Student: The standout residue at this site is a serine, where acyl carrier proteins typically bear their phosphopantetheine arm. Our target is an acyl carrier protein from Streptomyces cellostaticus: MSVDNVEQPCWDEKFDSVLRQILPELPAVTPEIWDRELRALGLNSVKMVELLLRLETAYGTTLFDDDLDHRHFSTPRTMWDFVARRVNLDAAK

The starting nanobody, numbered sequentially along its chain, is: DVQLQASGGGSVQAGGSLRLSCVASQNLSIDFVLGWYRQVPGSQRERVALIVRDVPFYAGSVEGRFTISRDNAKNSIYLQMNNLKPEDSAVYYCRASGNASYWGQGTQVTVSS

How do they meet?

Tutor: Every structure and effect here is a model's prediction, untested by experiment. The binder's V33 in CDR1 and V52, R53, V55 and F57 in CDR2 cover a target helix bearing that serine, S45, along with V46, V49, E50 and L53. CDR3 meets the target's acidic loop, F64 to D69. The best design at any point is our template.

Student: Is binding impaired by V52Y+R95N?

Tutor: Yes, it is predicted to be impaired. Tyrosine keeps valine's contacts with target S45, V46 and V49, but the short, neutral asparagine in CDR3 loses arginine's salt bridges to target D65 and D69. The pose shifts, and either substitution could be responsible.

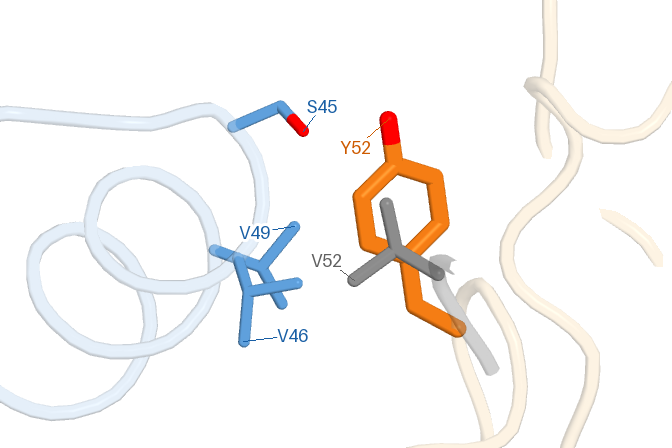
V52Y beside target S45, V46 and V49, with the old side chain gray, the new one orange and target residues blue. The close-ups each come from a single predicted structure, whose polar contacts are dashed; the discussion ignores those that don't recur across predictions.

Student: Claim: F57Y+G98I+N99V binds better than the template. Agree or disagree?

Tutor: Disagree; it is modelled to bind worse. In a shifted pose, Y57 keeps target L53 but loses V49 and E50. In CDR3, I98 only grazes target S45, and V99 drops a backbone hydrogen bond to target R71.

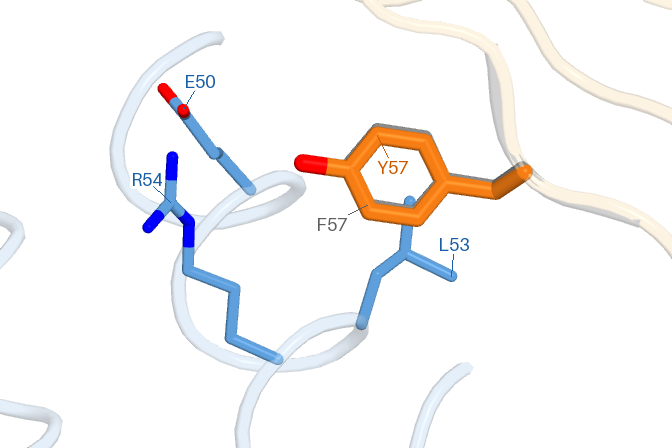
F57Y near target E50, L53 and R54, with the old binder laid onto the new pose.

Student: State how D31Y+R95K alters the interaction.

Tutor: The computed interaction is diminished. Tyrosine in CDR1 loses aspartate's hydrogen bond to target S45. Lysine preserves the positive charge, but pairs with target D66 instead of D65 and D69 as the binder moves.

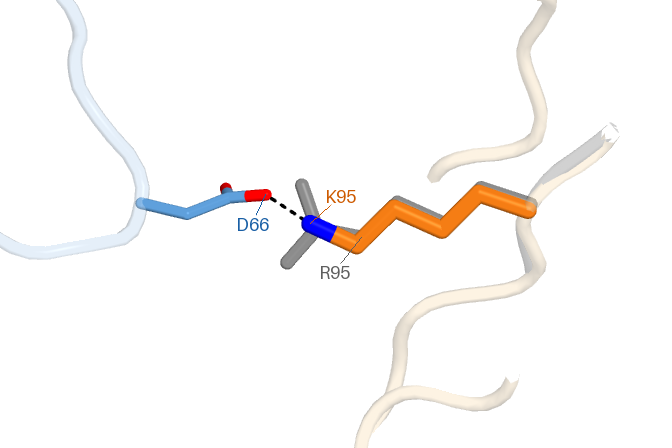
R95K near target D66, with the old binder laid onto the new pose.

Student: Would the F57L+A100H mutant lose grip?

Tutor: Yes, its predicted grip loosens greatly. The template's F57 lies against target V49, E50 and L53, while its A100 merely brushes target D69. Losing the broad ring may matter, but the mutant cannot be placed reliably, so its contacts are unknown.

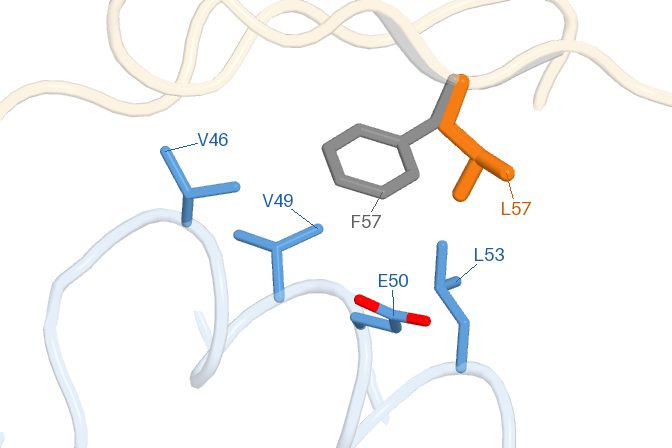
F57L laid onto the template's pose, near target V46, V49, E50 and L53.

Student: Is R53H+A100I a worse binder than the template?

Tutor: Yes, it is expected to bind worse. The binder's R53 rests on target V46, whereas histidine only skims V46 and E50. I100 finds no lasting partner, and in the altered pose framework Y37 moves from target D65 to D66.

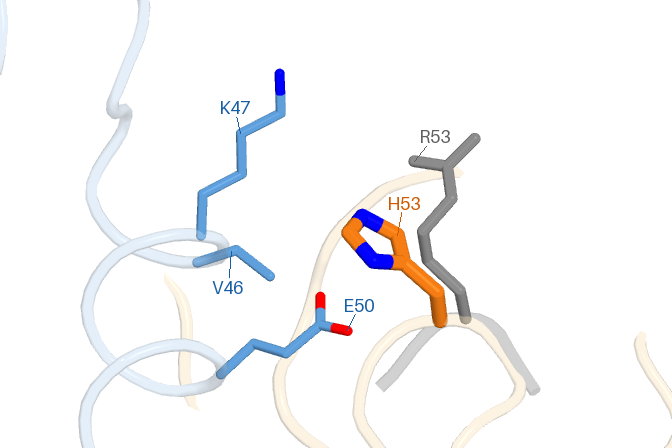
R53H near target V46, K47 and E50, with the old binder laid onto the new pose.

Student: Does L50T+V52R+G98R favour binding or disfavour it?

Tutor: It strongly disfavours it in the model, leaving no dependable pose. The template's V52 sits against target S45, V46 and V49, with its L50 close to V49. A long, charged arginine plausibly suits that largely nonpolar patch poorly, though three substitutions come together.

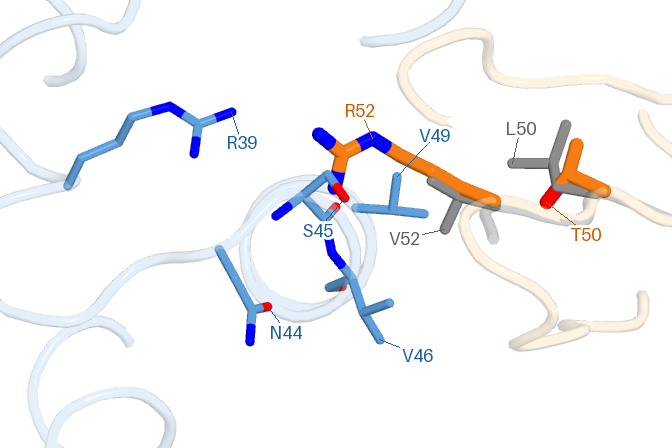
V52R+L50T laid onto the template's pose, near target S45, V46 and V49.

Student: Is binding impaired by F57I+R95Y?

Tutor: No, predicted binding is about preserved, and the template stays. Isoleucine scarcely reaches target V49 and L53. Tyrosine gives up the salt bridges but leans on target D67 and hydrogen-bonds to the L68 backbone. The pose shifts, bringing binder V33 onto target S45 and V46, which may compensate.

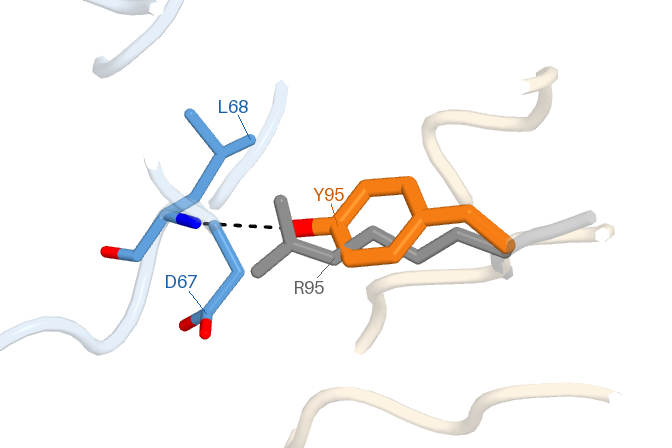
R95Y near target D67 and L68, with the old binder laid onto the new pose.

Student: Claim: F32W+S101Q binds better than the template. Agree or disagree?

Tutor: Agree, it is predicted to bind better and becomes the template. Neither ring at binder position 32 holds a steady contact, and Q101 trades serine's hydrogen bond to target D69 for glancing contact with D65 through D67. Binder R95 gains a hydrogen bond to the target's F64 backbone, but other bonds disappear, so the contacts don't readily explain the gain.

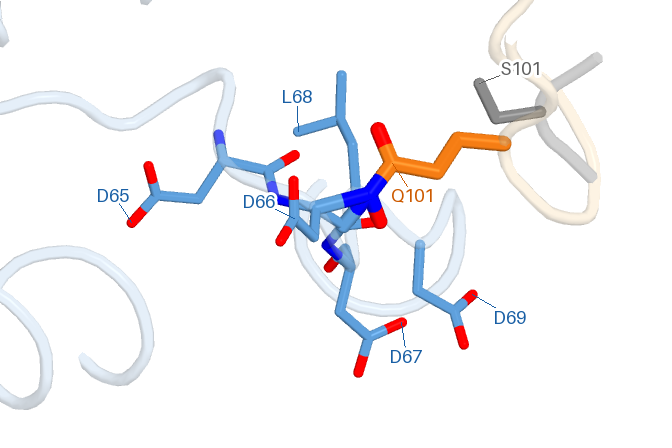
S101Q beside target D65 through D69.

Student: State how L50I+F57N+R95K alters the interaction.

Tutor: The modelled interaction is greatly diminished, with no trustworthy pose. The template's L50 and R95 both engage target F64, and its F57 covers the helix. Small, polar asparagine seems a poor cover for target V49 and L53, although its effect isn't isolated.

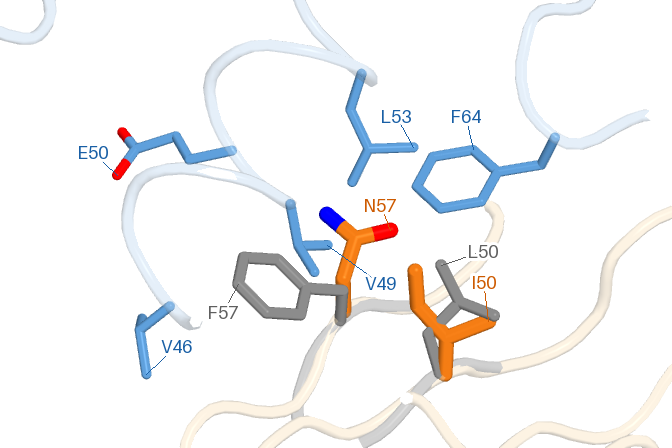
F57N+L50I laid onto the template's pose, near target V49, E50, L53 and F64.

Student: Would D31Y+R95V+Q101H lose grip?

Tutor: Yes, its computed grip loosens sharply. In the template, D31 hydrogen-bonds to target S45, R95 bonds to the target's F64 backbone, and Q101 skirts the acidic loop. Valine's side chain cannot donate such a bond, but the mutant's placement is too uncertain to say more.

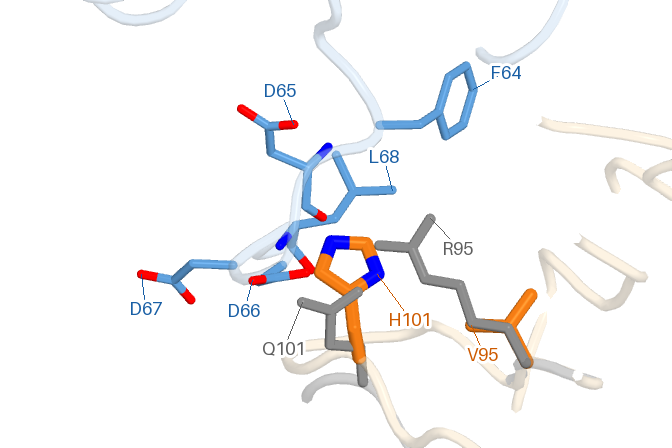
Q101H+R95V laid onto the template's pose, near target F64 through L68.

Student: Is V33I+R53D+A100G a worse binder than the template?

Tutor: No, it is predicted to bind better, and all three substitutions carry forward. Isoleucine, one carbon larger, keeps target V49 and also reaches F64, perhaps filling nonpolar space between helix and loop. D53 hardly meets target V46, and position 100 still has no stable partner. Binder Q101 and W103 gain hydrogen bonds to the target loop, while binder D31 lets go of target S45.

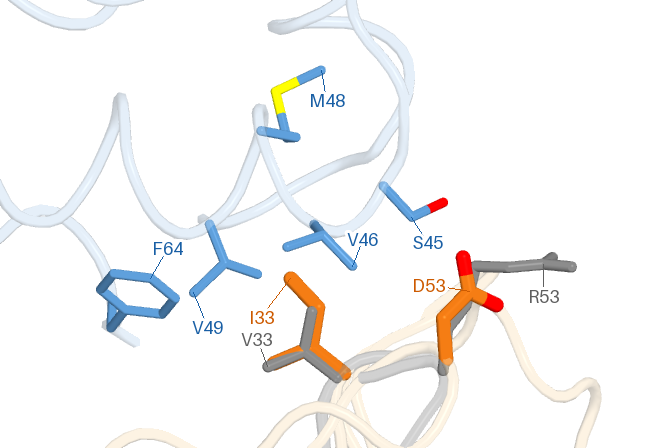
V33I+R53D beside target V46, V49 and F64.

Student: Does V52N+R95T favour binding or disfavour it?

Tutor: It is predicted to disfavour it heavily. Polar N52 keeps target S45 and V49 but loses nonpolar V46. The short T95 loses arginine's hydrogen bonds to the target backbone at F64 and D65, so helix and loop both lose contacts.

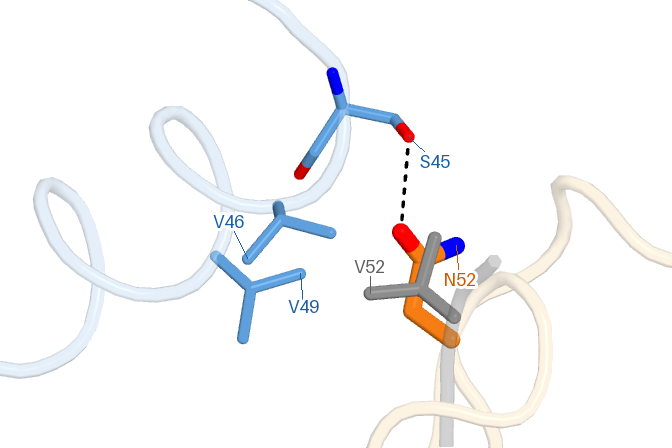
V52N beside target S45, V46 and V49.

Student: Is binding impaired by P56R+S97L?

Tutor: Not at all; modelled binding is enhanced, making this the template. Where serine only brushed target L68 and H70, leucine settles against L68, a natural hydrophobic pairing. R56 in CDR2, like the proline before it, makes no steady contact. Framework Y37 gains target F64 and framework R45 forms a salt bridge with target D66, while binder I33 leaves F64, so leucine may be only part of the explanation.

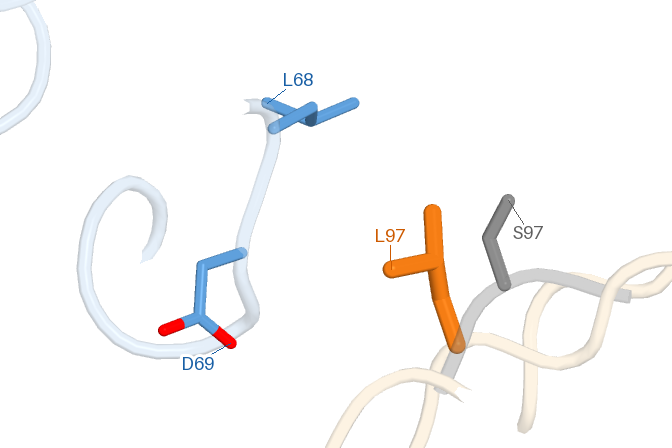
S97L beside target L68 and D69.

Student: Claim: R95N+N99Q binds better than the template. Agree or disagree?

Tutor: Disagree; predicted binding is about equal, so the template stands. N95 loses hydrogen bonds to the target backbone at D65, D66 and L68. However, the Q99 backbone bonds to target H70 and binder L97 reaches target F73, possibly offsetting that loss.

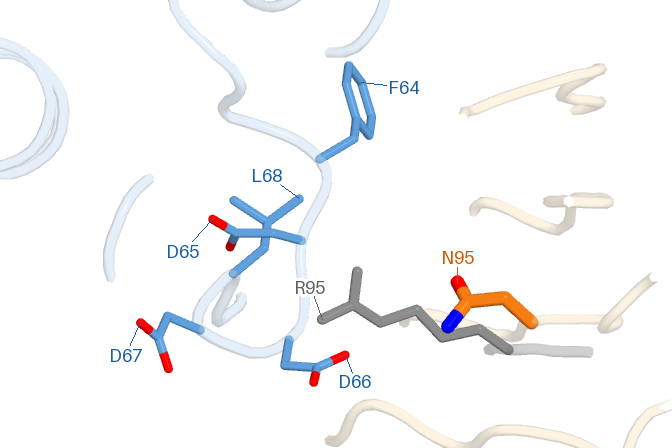
R95N beside target F64 through L68.

Student: State how L50Q+F57H alters the interaction.

Tutor: The predicted interaction is severely diminished, and no reliable pose emerges. The template's L50 rests on target F64, and its F57 on target V49, E50 and L53. Both replacements are more polar, which probably suits this mostly hydrophobic surface badly.

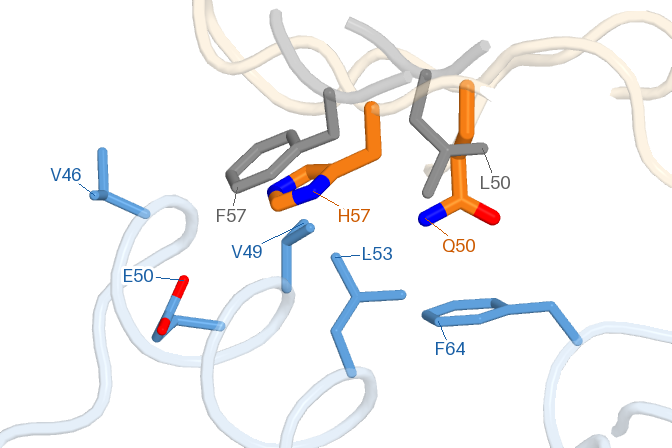
F57H+L50Q near target V49, E50, L53 and F64.

Student: Would D31Y+L97F+G100Q lose grip?

Tutor: Yes, its expected grip is far looser. F97 keeps target L68 and adds F64, and binder W32 gains hydrophobic contacts. But Y31 loses the backbone hydrogen bond to target S45, Q100 has no lasting partner, and framework R45 loses its salt bridge. Extra packing apparently cannot make up the difference.

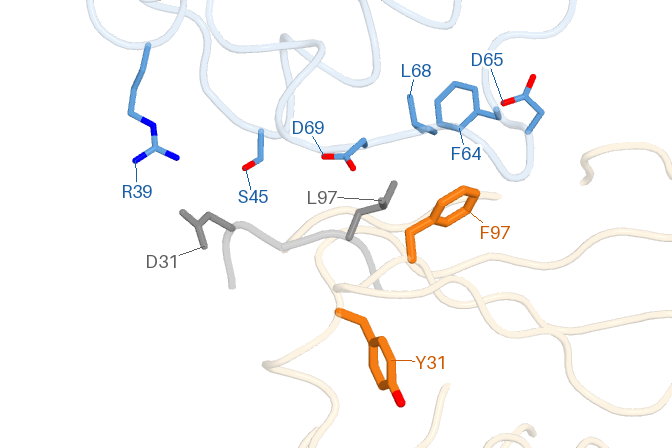
L97F+D31Y near target S45, F64 and L68.

Student: Is I33P+G100R a worse binder than the template?

Tutor: Yes, it is computed to bind worse. Proline keeps target V49 but exchanges F73 for M48, and may strain the binder's backbone. R100 only grazes target H70, forming no salt bridge, while binder R95 and Q101 each lose hydrogen bonding to the target loop.

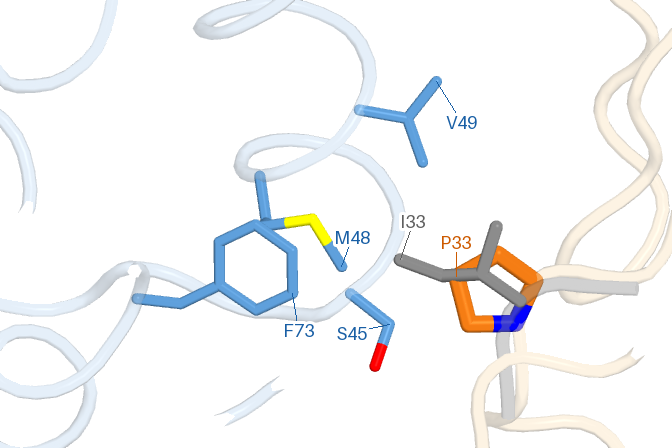
I33P beside target S45, M48, V49 and F73.

Student: Which design is best overall?

Tutor: The one carrying F32W+V33I+R53D+P56R+S97L+A100G+S101Q, which has a confidently modelled interface and is predicted to bind far better than the start: DVQLQASGGGSVQAGGSLRLSCVASQNLSIDWILGWYRQVPGSQRERVALIVDDVRFYAGSVEGRFTISRDNAKNSIYLQMNNLKPEDSAVYYCRALGNGQYWGQGTQVTVSS

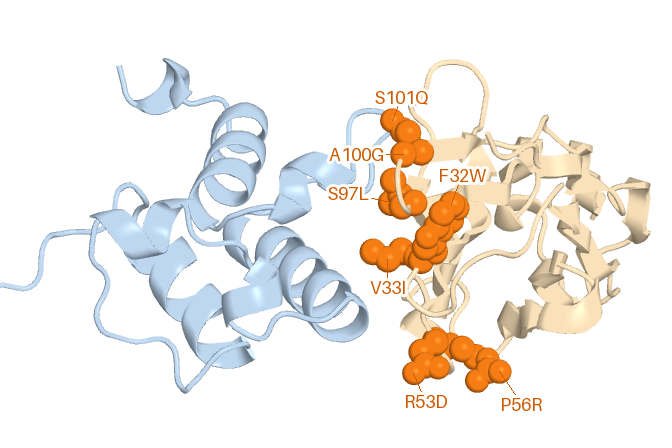
The final complex, target pale blue and binder pale orange, with side chains that differ from the start as orange spheres.

Student: What does this target want from a binder?

Tutor: Substitutions always come in groups here, so individual preferences are inferences. The predictions favour hydrophobic cover: isoleucine at 33 on target V49 and F73, leucine at 50 on target F64, valines at 52 and 55 on target V46, phenylalanine at 57 on target V49 and L53, and leucine at 97 on target L68.

Around that, they favour framework R45 and R47 pairing with target D66 and E56, and long hydrogen-bond donors at 95 and 101 reaching the loop's backbone. Binder R95 and F57 are not indispensable, since R95N+N99Q and F57I+R95Y both hold level. The predictions advise against polar replacements at 50 and 57, bulky or polar ones at 52, and tyrosine at 31, all of which appear only in mutants that fare worse.